Side-chain changes in a minibinder against a Pontibacter DUF6980 protein

The surface considered here, on a DUF6980 domain-containing protein from Pontibacter, brings together helical segments, short stretches of strand and several loops, one of them near the C-terminus. The binder is a helical miniprotein of 64 residues. All structures and binding outcomes below are computed, and none has been measured.

Target sequence: MELEQFKELHARFFGKELPEEVTASEEYEAYIDAIHENEECYNWATAEKLKASGFDYEGYCCMMMADKVHESLDEDGEVKYDDPDVIINKWDEGLYGIPVYNGSATMVVINYCPWCGSKLIK

Starting binder sequence: GLDEEKAEQILHIVKKILEDARSPRQIKYAFAFAEELAENLGVSEESYEKIISELEEFVEELLQ

The predicted pose of the binder on its target:
């Protein structure tokens, strides 16, 4: 699917209450599949989501990292240490890690992005 | 014990990363990440070998 076609579908489908006829359609399924299978479509849709949330995503090595770091934060901007769906955090400049609860809030430092392979340390 | 808990945590995290992997290159990165976690958490060599074996089976399931 071309990005321009994806953007048109995104404008029609995203954030809308859609009748079952539409959500069962091949066109809707193709739109959902593009988010999961097409990197360009994923990156654009995720950037729009993070921009709307006011999250500064441009400083990250890839859009997947930006999204996962955004998901790691609660409403107050604090790390959700006990959430099993949170897999990666940014503590500080060049300090990324896995939040671990072992009687206290700790982070296991990582050196490379698991999605794009970029070196994370300074 | 602690070694088994660390291994379960590594499996959980890396499986979630693999579910988002879109290419063989990203699968390779996920396995490199598992190695990094195992080293940083001090997981035994025996447990690391089990982690890798389970991740390989998981990838095969995803590709079906």
């Amino acid at each position: 699917m071309e990005l321009e076609q994806f953007k048109e579908l995104h404008a029609r489908f995203f954030g809308k209450e859609l009748p079952e006829e539409v959500t069962a359609s091949e066109e809707y399924e193709a739109y959902i599949d593009a988010i999961h299978e097409n990197e360009e479509c994923y990156n654009w849709a995720t950037a729009e989501k993070l921009k709307a949330s006011g999250f500064d995503y441009e400083g990250y090595c890839c859009m997947m990292m930006a999204d996962k770091v955004h998901e790691s934060l609660d409403e107050d901007g604090e790390v959700k240490y006990d959430d099993p769906d949170v897999i990666i955090n940014k503590w500080d400049e060049g300090l990324y890690g896995i939040p671990v609860y072992n009687g206290s809030a700790t982070m296991v430092v990582i050196n490379y992005c698991p999605w794009c392979g970029s070196k994370l340390i300074k | 014990g602690l070694d088994e808990e660390k291994a379960e945590q590594i499996l959980h995290i890396v499986k979630k990363i693999l579910e988002d992997a879109r290419s063989p290159r990203q699968i390779k990165y996920a396995f490199a990440f598992a190695e990094e976690l195992a080293e940083n958490l001090g997981v035994s060599e025996e447990s690391y070998e089990k982690i890798i074996s389970e991740l390989e089976e998981f990838v095969e399931e995803l590709l079906q």

Each step alters the template, meaning the best design so far, and is compared with it. The first template is the starting binder, which the calculation cannot place reliably on the target.

1. A30S, in binder helix 2, leaves predicted affinity about level. The change adds a hydroxyl to a small side chain, but neither version has a dependable binding mode from which to read contacts. The template keeps A30.

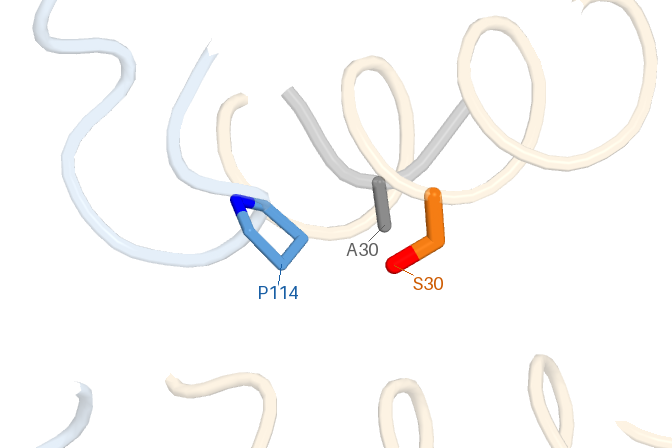
A30S near target P114, with the old side chain in gray, the new one in orange and the target residue in blue. Each close-up shows one of several predicted models, with close polar atoms joined by dashes; only those that persist from model to model count as bonds in the text.

2. Y29F and L41Q, both in helix 2, are neither favored nor disfavored as a pair by the calculation. One removes a ring hydroxyl and the other replaces a hydrophobic side chain with an amide. The binder's placement remains uncertain, and neither is kept.

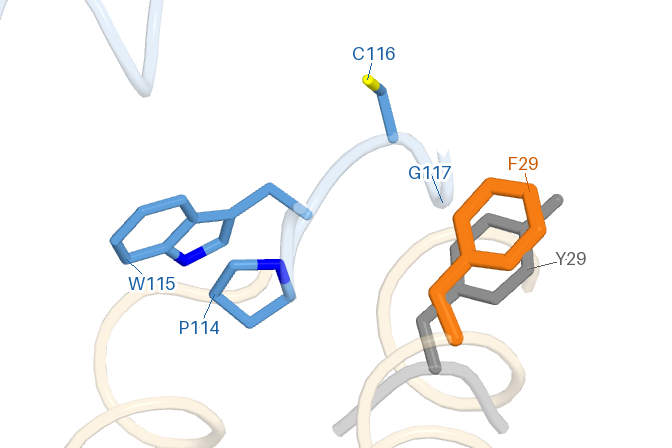
Y29F with target P114, W115, C116 and G117.

3. With K16R in helix 1, the binder performs much like the template in silico. The positive charge is preserved, and there is still no reliable docking arrangement. K16 stays.

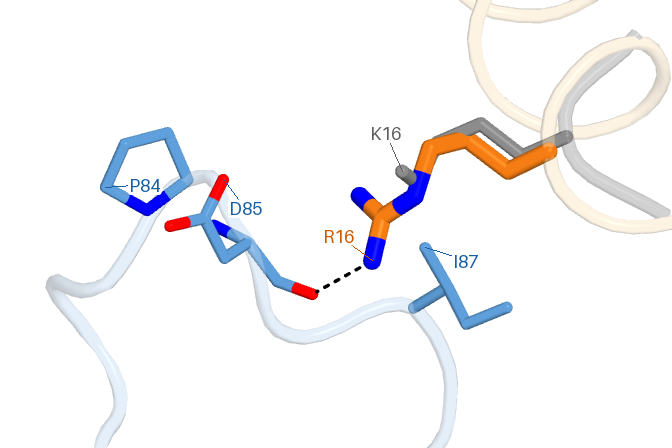
K16R with target P84, D85 and I87.

4. D20E in helix 1 and L63Q in helix 3 make no appreciable difference to predicted affinity. Lengthening an acid and making a hydrophobic position polar leave the complex unresolved, so the starting binder remains the template.

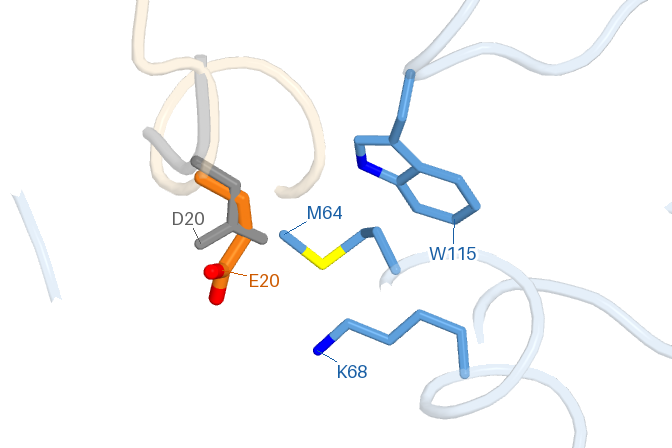
D20E with target M64, K68 and W115.

5. Q9F, in helix 1, outperforms the template in silico. The binder now takes a well-defined position, with F9 against target I98, V100, Y101 and V108. A phenyl ring probably suits this hydrophobic patch, on and beside the strands, because it can be buried without the cost of stripping water from an amide. The change is carried forward.

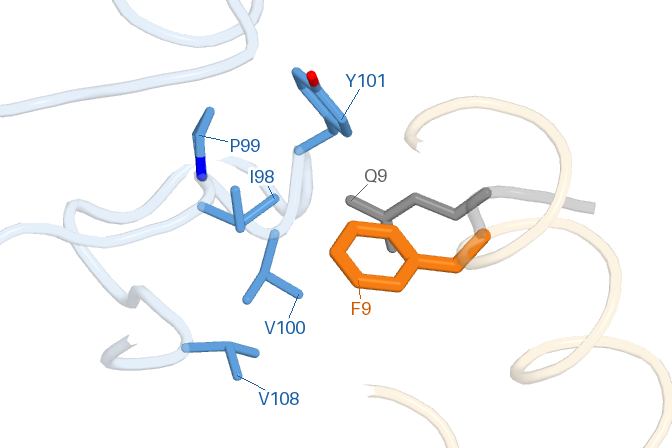
Q9F with target I98, P99, V100, Y101 and V108.

6. K16R, now made alongside F9, is disfavored by the calculation. The lysine forms a salt bridge with target D85 and rests against I87. Arginine touches both, but replaces the salt bridge with hydrogen bonds to the backbone of target P84 and D85. Binder H12 also loses its packing and hydrogen bond with P84. The bulkier guanidinium group seems to fit this loop less well despite its equal charge, and K16 is retained.

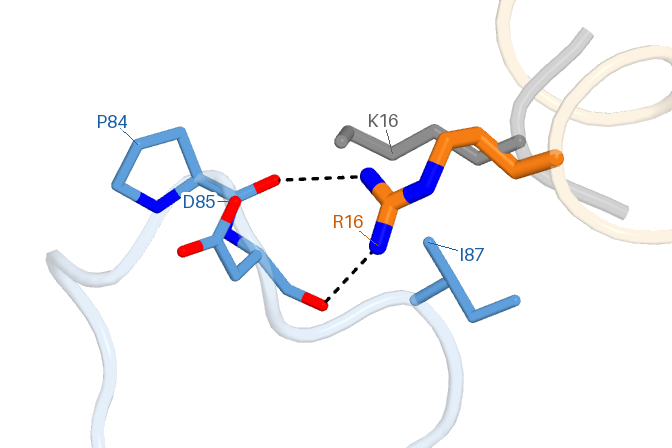
K16R beside target P84, D85 and I87.

7. Predicted affinity falls sharply with I17D in helix 1 plus F33V and N40Y in helix 2. In the template, I17 lies against target P114 and W115, F33 covers I98, I110 and P114, and N40 only grazes V109. The variant can no longer be placed reliably. Putting a charge at a nonpolar contact and shrinking the aromatic side chain are both plausible causes, though the step does not separate them. All three changes are dropped.

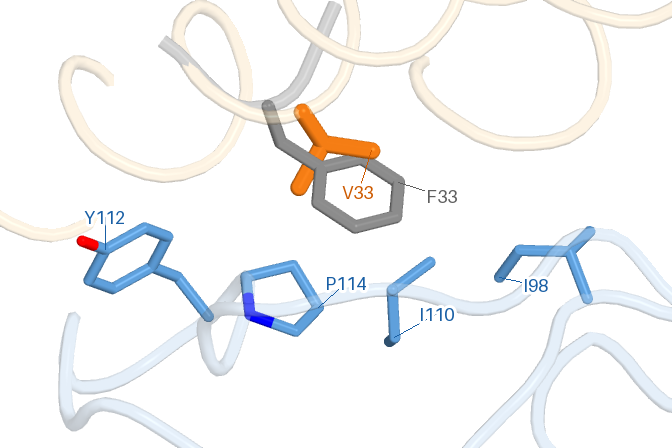
F33V, with the variant laid onto the earlier design's pose, beside target I98, I110, Y112 and P114.

8. I13T in helix 1, together with F33H, underperforms by a wide margin in silico. Binder I13 ordinarily meets target I87, I98 and Y101, while F33 shares I98 and extends to I110 and P114. Both replacements are smaller and more polar, which may explain why the defined binding mode disappears. The template is unchanged.

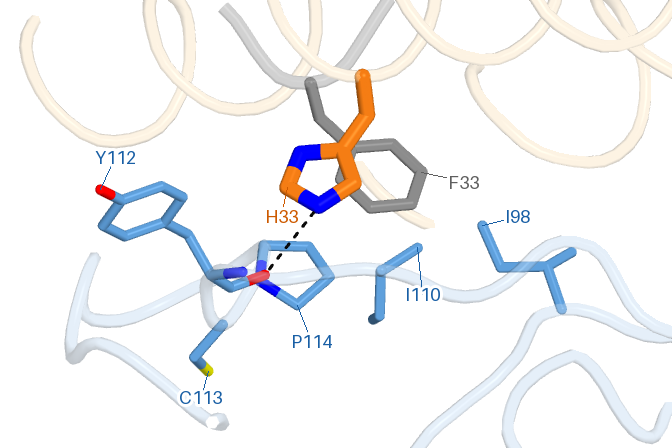
F33H with target I98, I110, Y112, C113 and P114.

9. The calculation strongly disfavors K16A, I17T and D20L, made together along helix 1. These remove the charges that pair binder K16 with target D85 and binder D20 with target K68, and put a hydroxyl where I17 meets P114 and W115. Leucine might suit target M64, which D20 also touches, but no dependable complex emerges. The lost salt bridges and reduced nonpolar contact could each contribute, and the set is discarded.

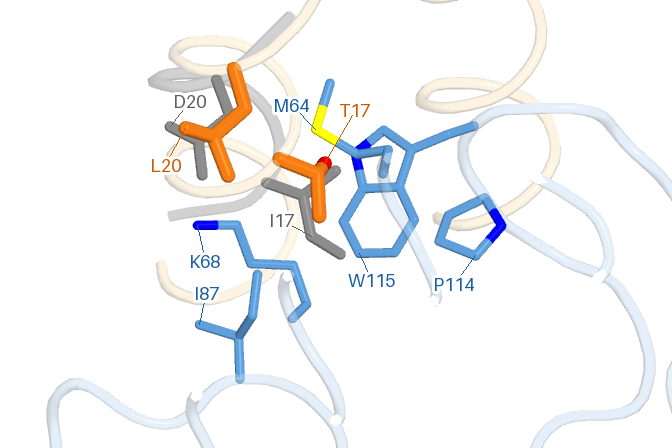
D20L and I17T with target M64, K68, I87, P114 and W115.

10. When I13L is combined with F33N and E36R in helix 2, predicted affinity falls. In the template, E36 hydrogen-bonds to target N111, including its backbone, while I13 and F33 both bear on I98. The variant's position is uncertain, so its contacts cannot be read. Losing the F33 ring is a reasonable suspect, as in steps 7 and 8, but it is not tested alone. Nothing is carried forward.

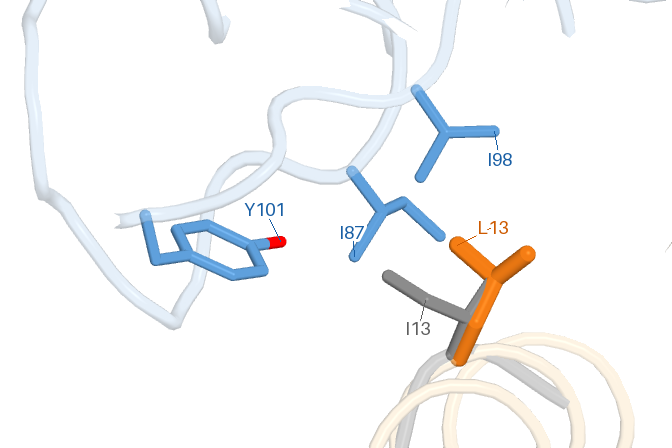
I13L, with the variant laid onto the earlier design's pose, beside target I87, I98 and Y101.

11. I13T on its own underperforms in silico. Threonine keeps the contact with target I98 but no longer reaches I87 or Y101, and binder H12 again loses its hold on P84. These losses, with no new interaction to offset them, probably account for the result. The decline is smaller than in step 8, suggesting that F33H adds a penalty there. The template keeps I13.

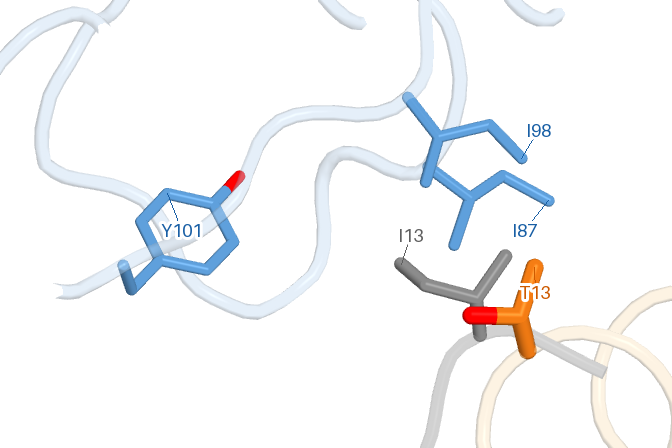
I13T with target I87, I98 and Y101.

12. Predicted affinity rises with Y29N in helix 2. The tyrosine lies over target C116 and G117, whereas asparagine sits against W115 and hydrogen-bonds to its backbone. Elsewhere, binder Q26 gains contact with W115, binder E36 meets Y112, and the backbones of binder A30 and target P114 form a hydrogen bond. The shorter side chain appears to let helix 2 settle closer to this loop. N29 enters the template.

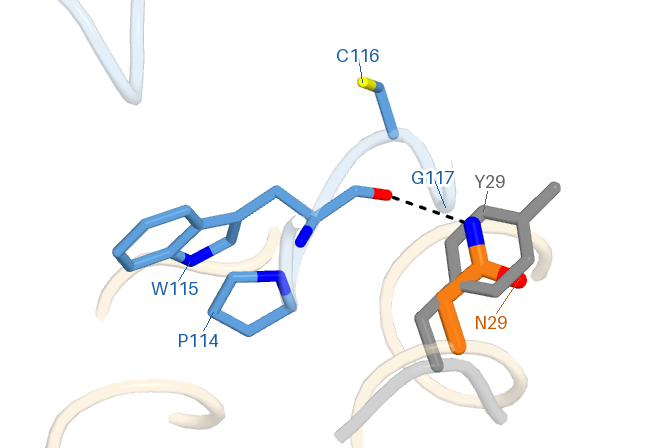
Y29N with target P114, W115, C116 and G117.

13. H12E and D20E in helix 1, with A30R in helix 2, are heavily disfavored by the calculation. In the template, H12 and A30 hydrogen-bond to the target backbone at P84 and P114 respectively, and D20 touches M64 while pairing with K68. The variant has no trustworthy placement. Arginine may crowd the close backbone approach, or E12 may be repelled by target D85, but the effects are not separable. The changes are dropped.

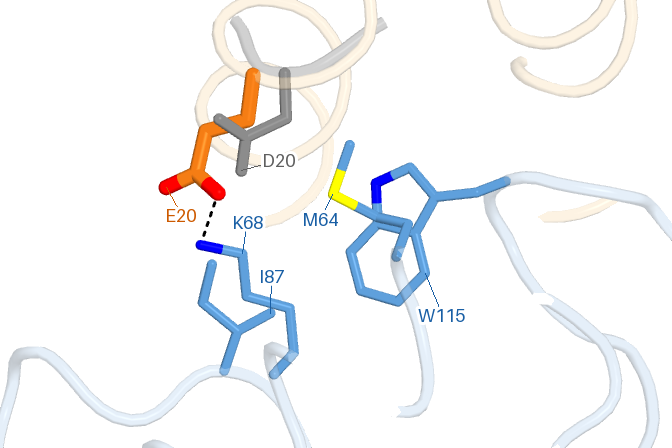
D20E with target M64, K68, I87 and W115.

14. The pair I13N and N40Q outperforms the template in silico. N13 retains contact with target I98 and gives up I87, while Q40 hydrogen-bonds to the backbone of V109, a residue that N40 only brushes. Binder K16 gains a hydrogen bond to the P84 backbone and binder S23 meets E39, although binder L37 leaves I98. Since the polar threonine at position 13 is disfavored alone, the longer reach of Q40 may be offsetting a cost at N13, but neither change is isolated. Both are kept.

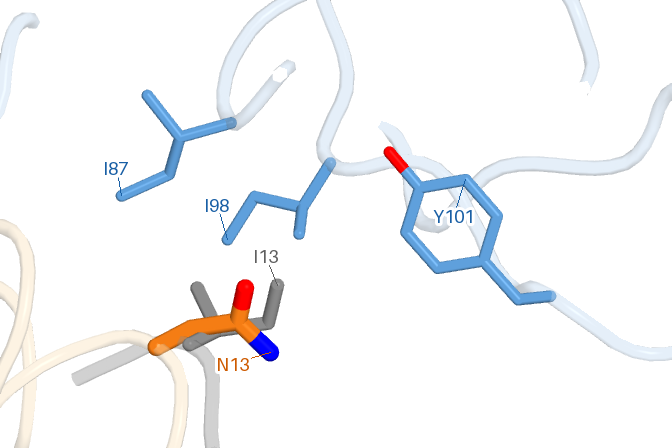
I13N with target I87, I98 and Y101.

15. I17M, A30V and E36G together are favored by the calculation. M17 preserves the contacts with target P114 and W115, including a backbone hydrogen bond to W115, and also reaches I98. V30 keeps the backbone pairing with P114 and adds packing against it. G36 gives up the contact with target Y112, and binder K16 loses its bond to P84. The added nonpolar contact plausibly outweighs these losses, and all three changes join the template.

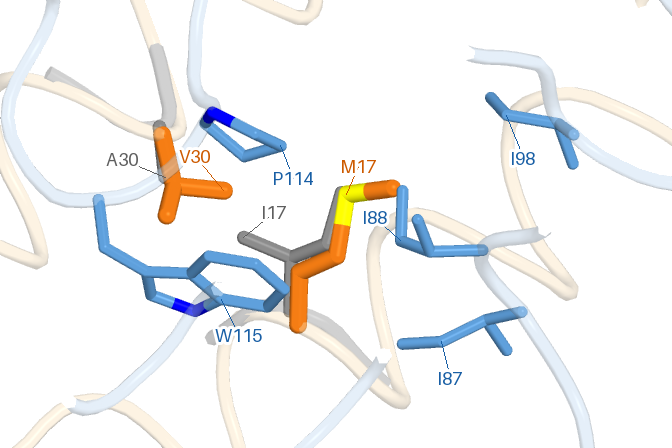
I17M and A30V with target I87, I88, I98, P114 and W115.

16. With R22Y, in the loop between helices 1 and 2, predicted affinity falls. Arginine stretches across target H36, E39, Y42 and M64, whereas tyrosine touches only H36. Binder S23 and Q26 also lose their hydrogen bonds to E39. A flexible cation probably suits the surroundings of this acid better than a rigid, neutral ring. R22 is retained.

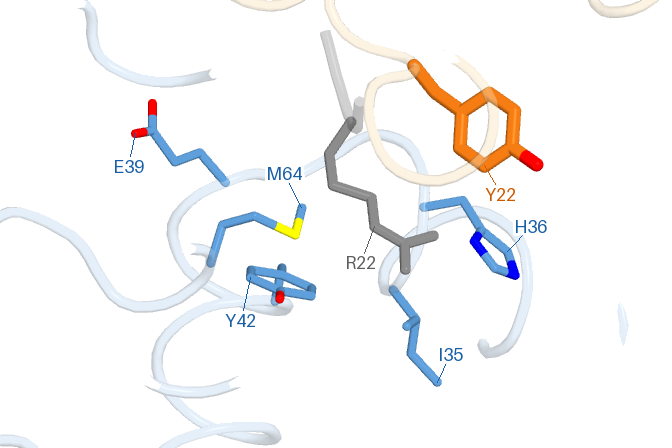
R22Y with target I35, H36, E39, Y42 and M64.

The best design is the product of step 15, carrying Q9F, I13N, I17M, Y29N, A30V, E36G and N40Q. It far outperforms the starting binder in silico, and its interface is predicted with confidence.

Final binder sequence: GLDEEKAEFILHNVKKMLEDARSPRQIKNVFAFAEGLAEQLGVSEESYEKIISELEEFVEELLQ

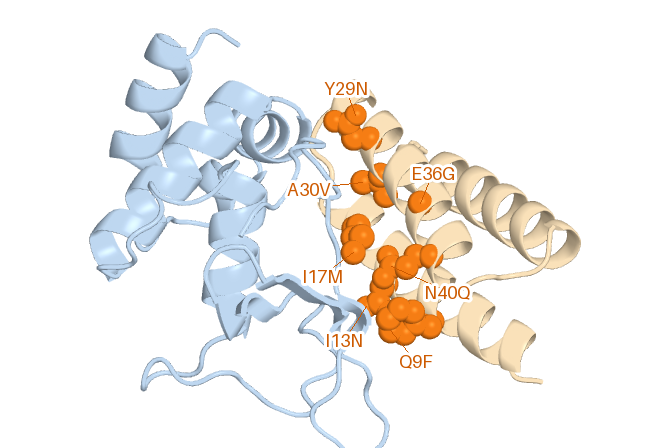
The whole final complex, with the target in pale blue, the binder in pale orange and the side chains that differ from the start as orange spheres.

Against this target, the predictions favor a hydrophobic center built around target I98 and P114. Phenylalanine at binder position 9 has the most direct support, since that single change yields a defined complex. M17, V30 and F33 extend the nonpolar face, although the evidence for them comes from combined changes, and L37 and L41 contact target I98 and V108 in the final model. Neutral amides appear to suit the neighboring target backbone, with binder N29 bonding to W115 and Q40 to V109. Position 13 accepts asparagine, at least in the company of Q40.

Around this center, the predictions favor complementary charges: binder K16 opposite target D85, D20 opposite K68, and R22 and R25 near E39, where binder S23 and Q26 add hydrogen bonds. In the docked binder they disfavor arginine at 16, threonine at 13 and tyrosine at 22, and they prefer asparagine to tyrosine at 29. With less certainty, they also argue against smaller or more polar residues at 17 and 33, removal of the helix 1 salt bridges, and a long, charged side chain at 30.